Interviewer: One phenylalanine on the target touches both helices of the starting minibinder. It belongs to the A2 protein of Jesfedecavirus, shown here possibly as a single domain.

The target sequence is MSTQDKKAKVWSEENTALVVAAYKEKLEAEGAAAAADNDFLTSLAKKIGAPSDKSVRGKLAILGVYVKPEVTASLPKGNQLRKEHYLRALSNCLGLDEEVLDSFKNSKVDSLDAVTKAFGVTDVMGSAAKGYTISKVELVQRFMAYHGVDFDDLGEALSEQVA

The starting binder is SEEEVREKRELMLMSLMLIEILKQMLEEEIKKAKSAEEQQYLKEMYQALIAFEKKIMKKMEEVEEEEEKEKKKRRRRRRRR

Predicted structure:
Amino acid sequence: MSTQDKKAKVWSEENTALVVAAYKEKLEAEGAAAAADNDFLTSLAKKIGAPSDKSVRGKLAILGVYVKPEVTASLPKGNQLRKEHYLRALSNCLGLDEEVLDSFKNSKVDSLDAVTKAFGVTDVMGSAAKGYTISKVELVQRFMAYHGVDFDDLGEALSEQVA
Amino acid sequence: SEEEVREKRELMLMSLMLIEILKQMLEEEIKKAKSAEEQQYLKEMYQALIAFEKKIMKKMEEVEEEEEKEKKKRRRRRRRR
Repeated sequence: MSTQDKKAKVWSEENTALVVAAYKEKLEAEGAAAAADNDFLTSLAKKIGAPSDKSVRGKLAILGVYVKPEVTASLPKGNQLRKEHYLRALSNCLGLDEEVLDSFKNSKVDSLDAVTKAFGVTDVMGSAAKGYTISKVELVQRFMAYHGVDFDDLGEALSEQVA
Repeated sequence: SEEEVREKRELMLMSLMLIEILKQMLEEEIKKAKSAEEQQYLKEMYQALIAFEKKIMKKMEEVEEEEEKEKKKRRRRRRRR
């Protein structure tokens, strides 16, 4: 049946190796929640011609590579601990002592969330607890990409620099 | 709304502080660069951060000017009403 032939082409040894490598790299760099993100898995699916993120997730599970993300970390009572988790996650991601970002303690949770997302942190509680870092070049790339999408008219400034 | 403007300004201030940290990180990476090609790429990123910083500063000035106009409008209405 041509349907099974099409699935075999999509999940060739080459394409499987590409997806597994990309997944493992994302998992190691950003954790299980980021690697399991629907948009990320959809991007992998598009690269190899798979129909959806579900196809990729299912294949990774069959291969024994898939790591289920933690559902939710229990918070102690109080919203103030949520700000400290954002600050800890940012400090871990940037490789900074927590006191460097001490002035951010007075910022609203929404602002802290926006800045944290700009660096690609999707599991704030996990990042705050585990302490992991991203390469300095990748941090800059993520920060600029996030703001570049939000500031389309800033593209002239970047083009001016290159020119 | 006034809440949205305040939140946008706060985010821009936080971003400016983070840009200074990123600039320092890039300065270190430029010193460690092993090839001229890597060094040039990092310098281009550094200049892009500077351009982005200037855009944020200009945007903050625009927001501050708009807030001053709103303050003046509110003082006029309160005195008349």

What surrounds that residue?

Designer: It is Phe143, part of a largely hydrophobic, helical surface with Phe104, Val115, Phe119 and Val140. The target's Lys108 and Lys136 offer charges at the margins. All structures here are computed, and each outcome reflects a predicted interface score rather than a measurement.

Interviewer: Each trial alters the working design, the best binder so far. What does E10D+L11G do?

Designer: It is inferior by the score. In the binder's first helix, Glu10 hydrogen-bonds to the target's Ser111 and Lys108 backbone, while Leu11 rests on Ala114. The variant has no reliable placement. Aspartate shortens the reach, and glycine removes a side chain and loosens helices, but their effects are not separated.

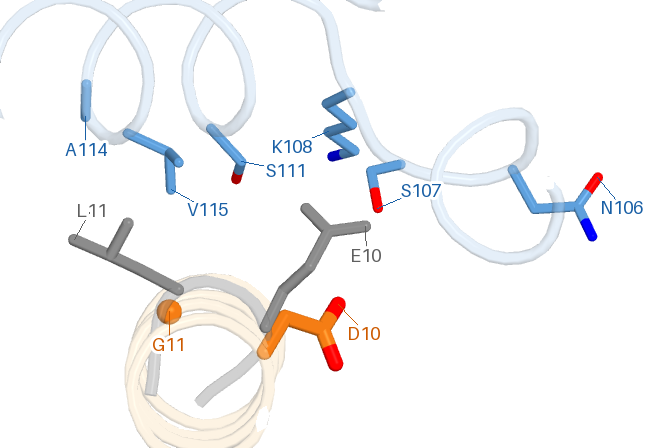
E10D+L11G overlaid on the earlier pose near Ser107, Lys108, Ser111 and Ala114, with old side chains gray, new ones orange and target residues blue. These views use one predicted model apiece and draw its polar contacts as dashes; the description keeps to bonds found in a majority of the models.

Interviewer: And M14A+Q47L?

Designer: The modelled interface deteriorates. The binder's Met14 nestles among the target's Phe104, Ser107, Ser111, Leu112 and Val115, and Gln47, in the second helix, touches Gln161. No dependable pose emerges. Alanine plausibly leaves that hollow unfilled, though Leu47 may contribute.

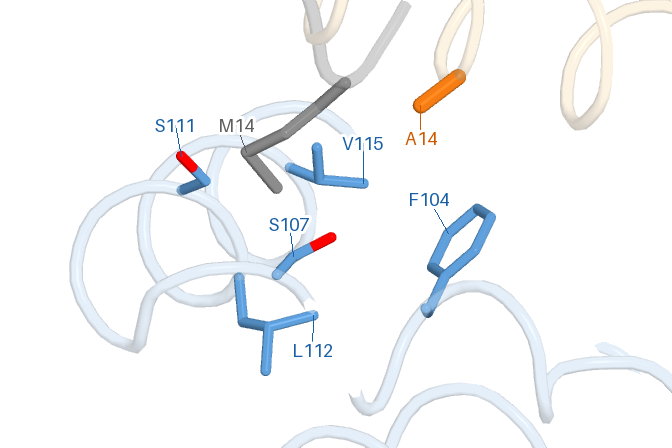
M14A beside the target's Phe104, Leu112 and Val115.

Interviewer: What about R6Y+E10V+M14I?

Designer: That is expected to hurt, and the docking becomes uncertain. Tyrosine would remove the repulsion between the binder's Arg6 and the target's Lys108. However, valine cannot make Glu10's hydrogen bonds, and branched isoleucine may fit less well than flexible Met14.

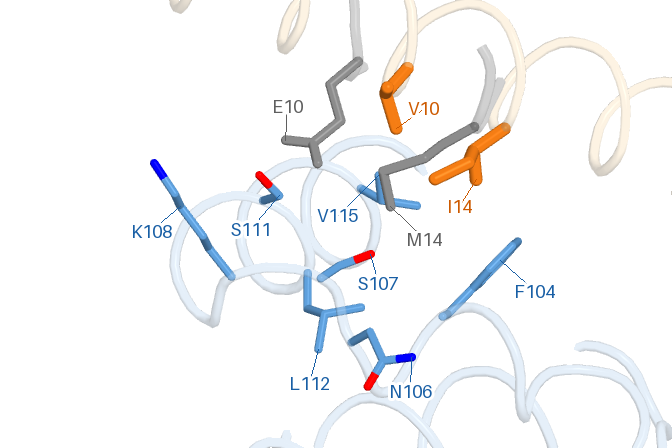
M14I and E10V near the target's Phe104, Lys108, Ser111 and Val115.

Interviewer: How does M25Q+A48P fare?

Designer: It is predicted to diminish binding. The binder's Met25 lies against the target's Leu94 and Lys136, while Ala48 only grazes Met144, Leu158 and Gln161. The new arrangement is unresolved. Glutamine adds polarity beside a leucine, and proline could kink the second helix.

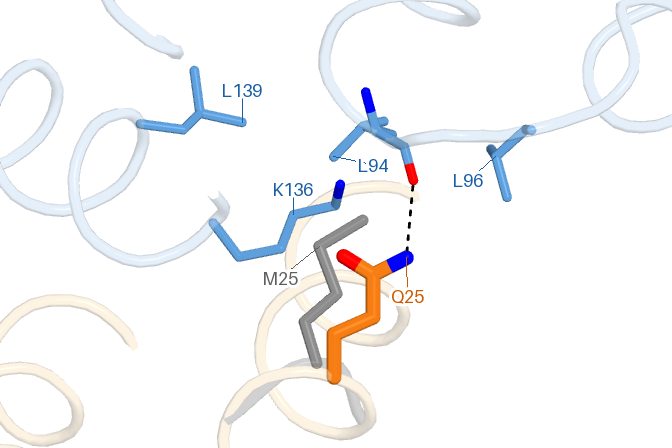
M25Q beside the target's Leu94, Leu96 and Lys136.

Interviewer: Suppose the replacements are I21V+L26G+A48I.

Designer: The result is inferior by the score, with no trustworthy pose. The binder's Ile21 covers the target's Leu96, and Leu26 covers Val140. Both replacements remove hydrophobic surface, while isoleucine adds bulk at position 48. Any of these could matter.

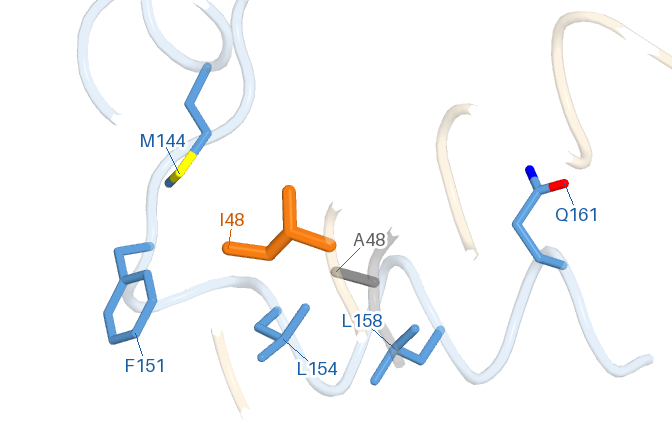
A48I near the target's Met144, Phe151 and Leu158.

Interviewer: What happens with L26M+E44D?

Designer: The score is essentially unchanged, so the working design stays. The binder's Met26 meets the target's Val140 as leucine does, suggesting that either flexible hydrophobic chain serves. Glu44 has no consistent partner, and Asp44 merely brushes the target's Phe151.

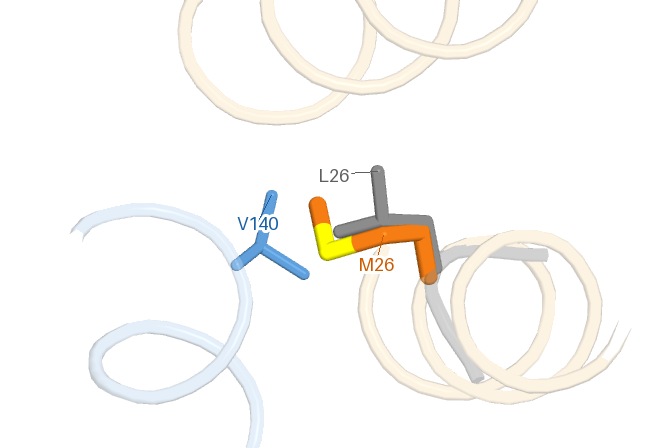
L26M beside the target's Val140.

Interviewer: And L18M+M25W+A51V?

Designer: These are expected to hurt. The binder's Leu18 fits among the target's Phe104, Val115 and Phe119, and Ala51 skims Ala157. The variant cannot be placed with confidence. Methionine may fill Leu18's pocket differently, or tryptophan may be too large beside the target's Leu94.

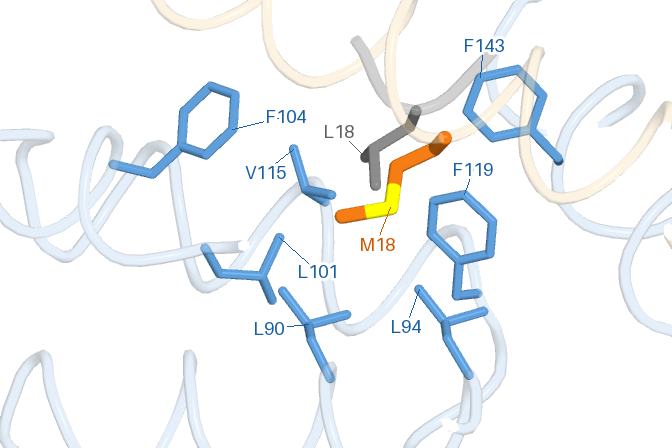
L18M among the target's Phe104, Val115 and Phe119.

Interviewer: What comes of E10W+L26F?

Designer: The modelled interface deteriorates, leaving no clear pose. Large rings replace the binder's Glu10, next to the target's Ser107 and Ser111, and Leu26, next to Val140. Crowding at either site is a possible cause. The starting binder remains the working design.

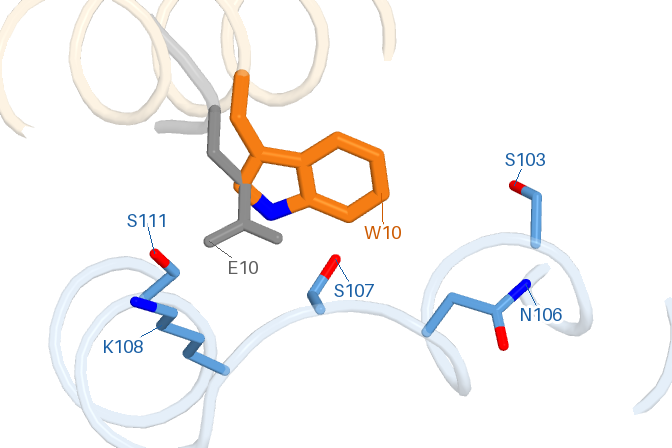
E10W overlaid on the earlier pose near the target's Ser107, Lys108 and Ser111.

Interviewer: How about E10D+M17V+M25F?

Designer: It is far superior by the score and becomes the working design. The binder's Asp10 gives up the glutamate's hydrogen bonds and just grazes the target's Ser107, so those bonds appear dispensable. Val17 keeps the contact with Phe104, and Phe25 keeps those with Leu94 and Lys136. The binder's Glu7 now lies against Lys108 and is no longer near the like-charged Asp110, while Glu29 leaves Lys136.

Phenylalanine may suit position 25 by being less polar than glutamine and smaller than tryptophan, but no replacement can be credited alone. Since E10D is accommodated here, L11G looks the likelier problem in the first trial.

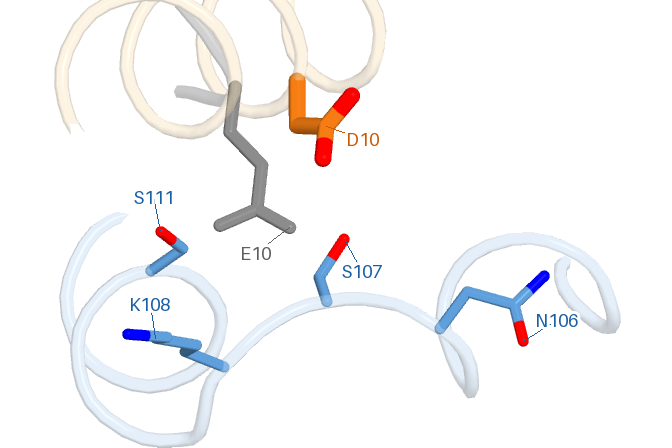
E10D near the target's Ser107, Lys108 and Ser111.

Interviewer: What does F52Y+K58A do?

Designer: It is predicted to boost binding, and both replacements carry forward. In the second helix, Tyr52 retains the phenylalanine's contacts with the target's Phe143 and His147, reaches Val149 and adds a hydrogen bond to His147. The binder's Leu49 also gains Phe143. Position 58 has no regular partner before or after, so I infer that the tyrosine matters more, its hydroxyl suiting a polar neighbor at the edge of a hydrophobic patch.

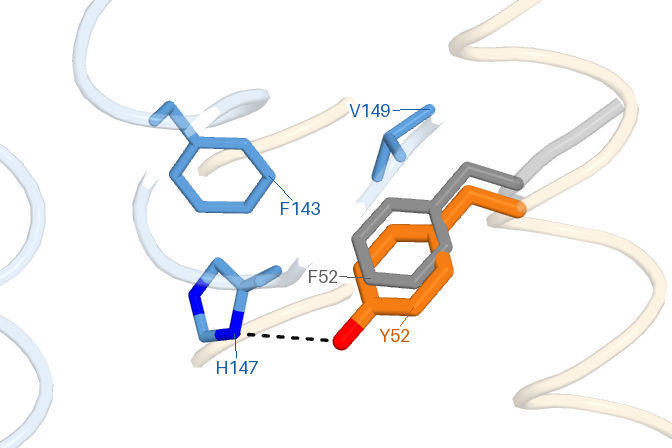
F52Y beside the target's Phe143, His147 and Val149.

Interviewer: And L11S+V17L+Y41K?

Designer: The modelled interface deteriorates sharply. The binder's Leu11, by now resting on the target's Ser111, loses that contact as serine. Leu17 fails to hold Phe104 despite being larger than valine. Tyr41 hydrogen-bonds to Gln141 and lies against Phe151, whereas lysine scarcely reaches Gln141. The binder's Glu7 and Met14 also lose their packing against Lys108 and Ser107, respectively, so the damage spans both helices.

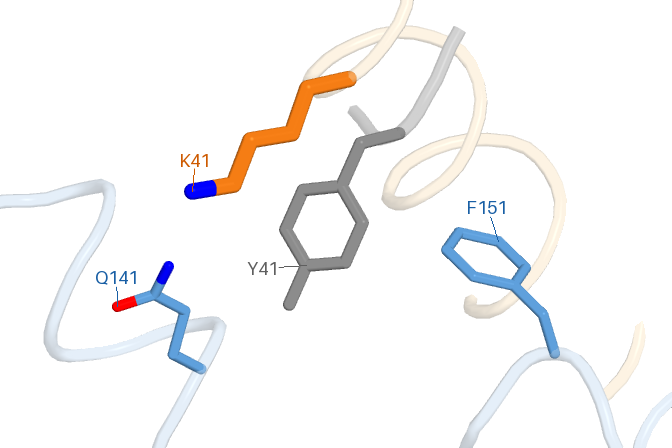
Y41K near the target's Gln141 and Phe151.

Interviewer: What about L13Q+S15T?

Designer: This pair is expected to help, and it joins the working design. The binder's Ser15 only skims the target's Phe143, but Thr15 sits against the ring, probably through its extra methyl group. Position 13 makes no lasting target contact as leucine or glutamine. The contacts point to threonine, although it is not tried alone.

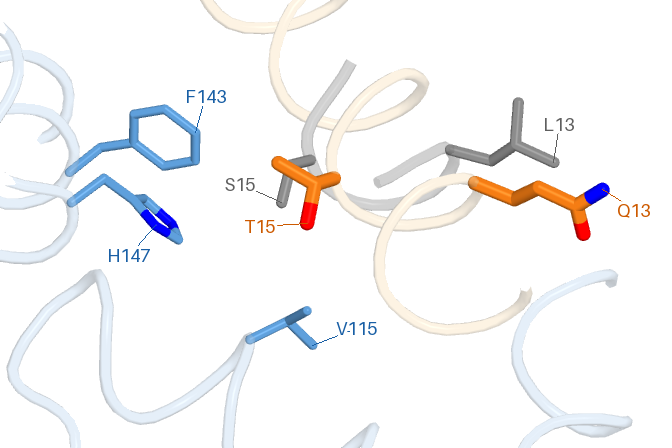
S15T and L13Q, with the target's Val115, Phe143 and His147.

Interviewer: How does K34P+A48K compare?

Designer: It is level by the score and is not kept. Position 34, in the binder's loop, stays clear of the target either way. Ala48 now touches the target's Phe151, and lysine adds Met144, presumably through its hydrocarbon stem. Extra contact does not necessarily bring a predicted gain.

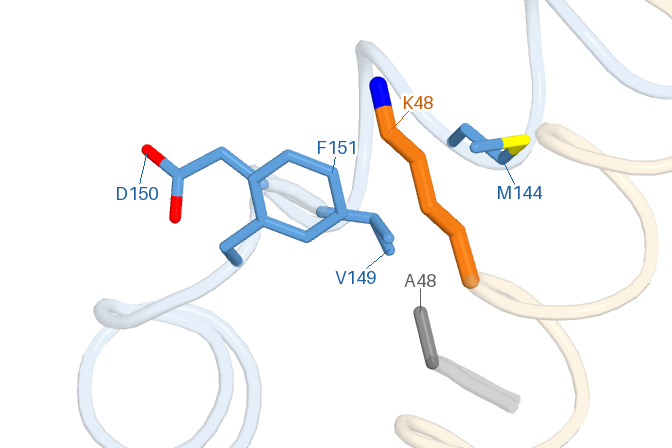
A48K near the target's Met144 and Phe151.

Interviewer: What follows from V17P+L18A+I21K?

Designer: They are predicted to diminish binding greatly. The binder's Pro17 loses the target's Phe104, Ala18 keeps Phe119 but loses Phe104 and Val115, and Lys21 loses Leu96. The binder shifts, and its Glu3 and Glu7 lose their salt bridges to Lys108. A helix breaker, a cavity and a charge arrive together on a hydrophobic face, and each probably adds to the loss.

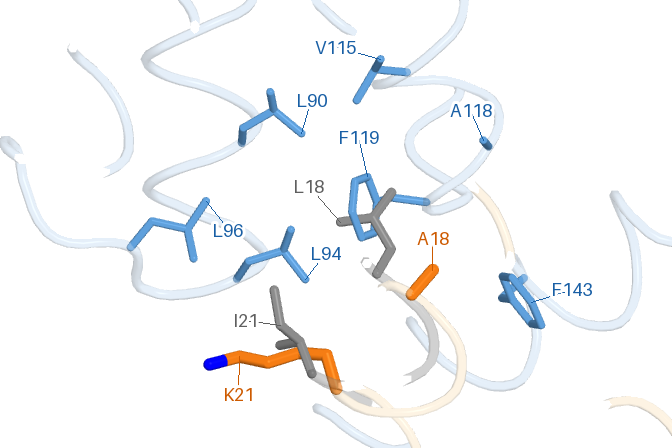
L18A and I21K near the target's Leu96, Val115 and Phe119.

Interviewer: And E38R+E44R?

Designer: The modelled interface holds steady, and neither is adopted. The binder's Arg38 brushes the target's Val137, where glutamate has no stable contact. Glu44 now lies against the target's Phe151 and Leu154. Arginine keeps Phe151, trades Leu154 for Leu158 and forms a salt bridge with Asp152. The contacts do not explain why that brings no gain.

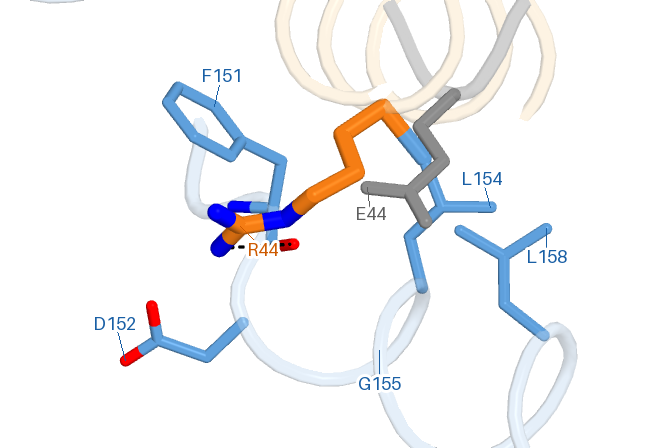
E44R near the target's Phe151, Asp152, Leu154 and Leu158.

Interviewer: What does Y41A+L49V do?

Designer: It is far inferior by the score, with no credible pose. Alanine removes the binder's Tyr41 ring from the target's Phe151 and cannot make its bond to Gln141. Valine shortens Leu49, which reaches Val140 and Phe143. Both variants lacking Tyr41 fare much worse, suggesting it is an anchor, though each carries other replacements.

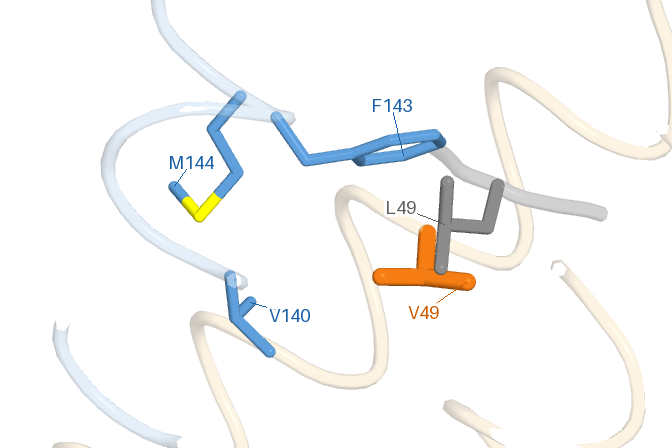
L49V beside the target's Val140, Phe143 and Met144.

Interviewer: Which design is best overall?

Designer: The one carrying E10D+L13Q+S15T+M17V+M25F+F52Y+K58A. It is far superior to the start by the score, and its interface is predicted with confidence.

Its sequence is SEEEVREKRDLMQMTLVLIEILKQFLEEEIKKAKSAEEQQYLKEMYQALIAYEKKIMAKMEEVEEEEEKEKKKRRRRRRRR

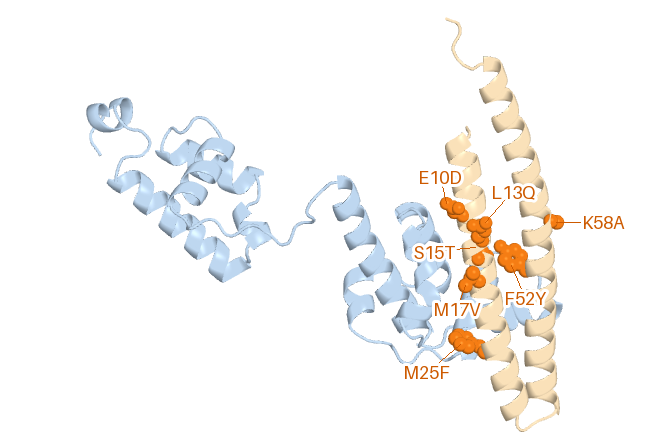
The final complex, with the target pale blue, the binder pale orange and side chains that differ from the start as orange spheres.

Interviewer: What does this target want from a binder?

Designer: The predictions favor a continuous hydrophobic face across both helices. On the first, the binder's Met14, Val17 and Leu18 cover the target's Phe104, Ile21 meets Leu96, and Phe25 meets Leu94. Leucine or methionine at position 26 serves for Val140. The target's Phe143 is surrounded by the binder's Thr15, Ile19, Leu22, Leu49 and Tyr52.

On the second helix, Met45 spans the target's Val137, Val140 and Met144, while tyrosines at 41 and 52 combine ring packing with hydrogen bonds to Gln141 and His147. At the margins, the binder's Glu3 and Glu7 pair with the target's Lys108, and Glu28 with Lys136.

Because replacements come in groups, individual preferences remain inferences. Even so, the predictions favor keeping Leu11 and Tyr41, and avoiding smaller side chains at 14, 18 and 49, charge at 21, tryptophan at 10 or 25, and glycine or proline within the helices.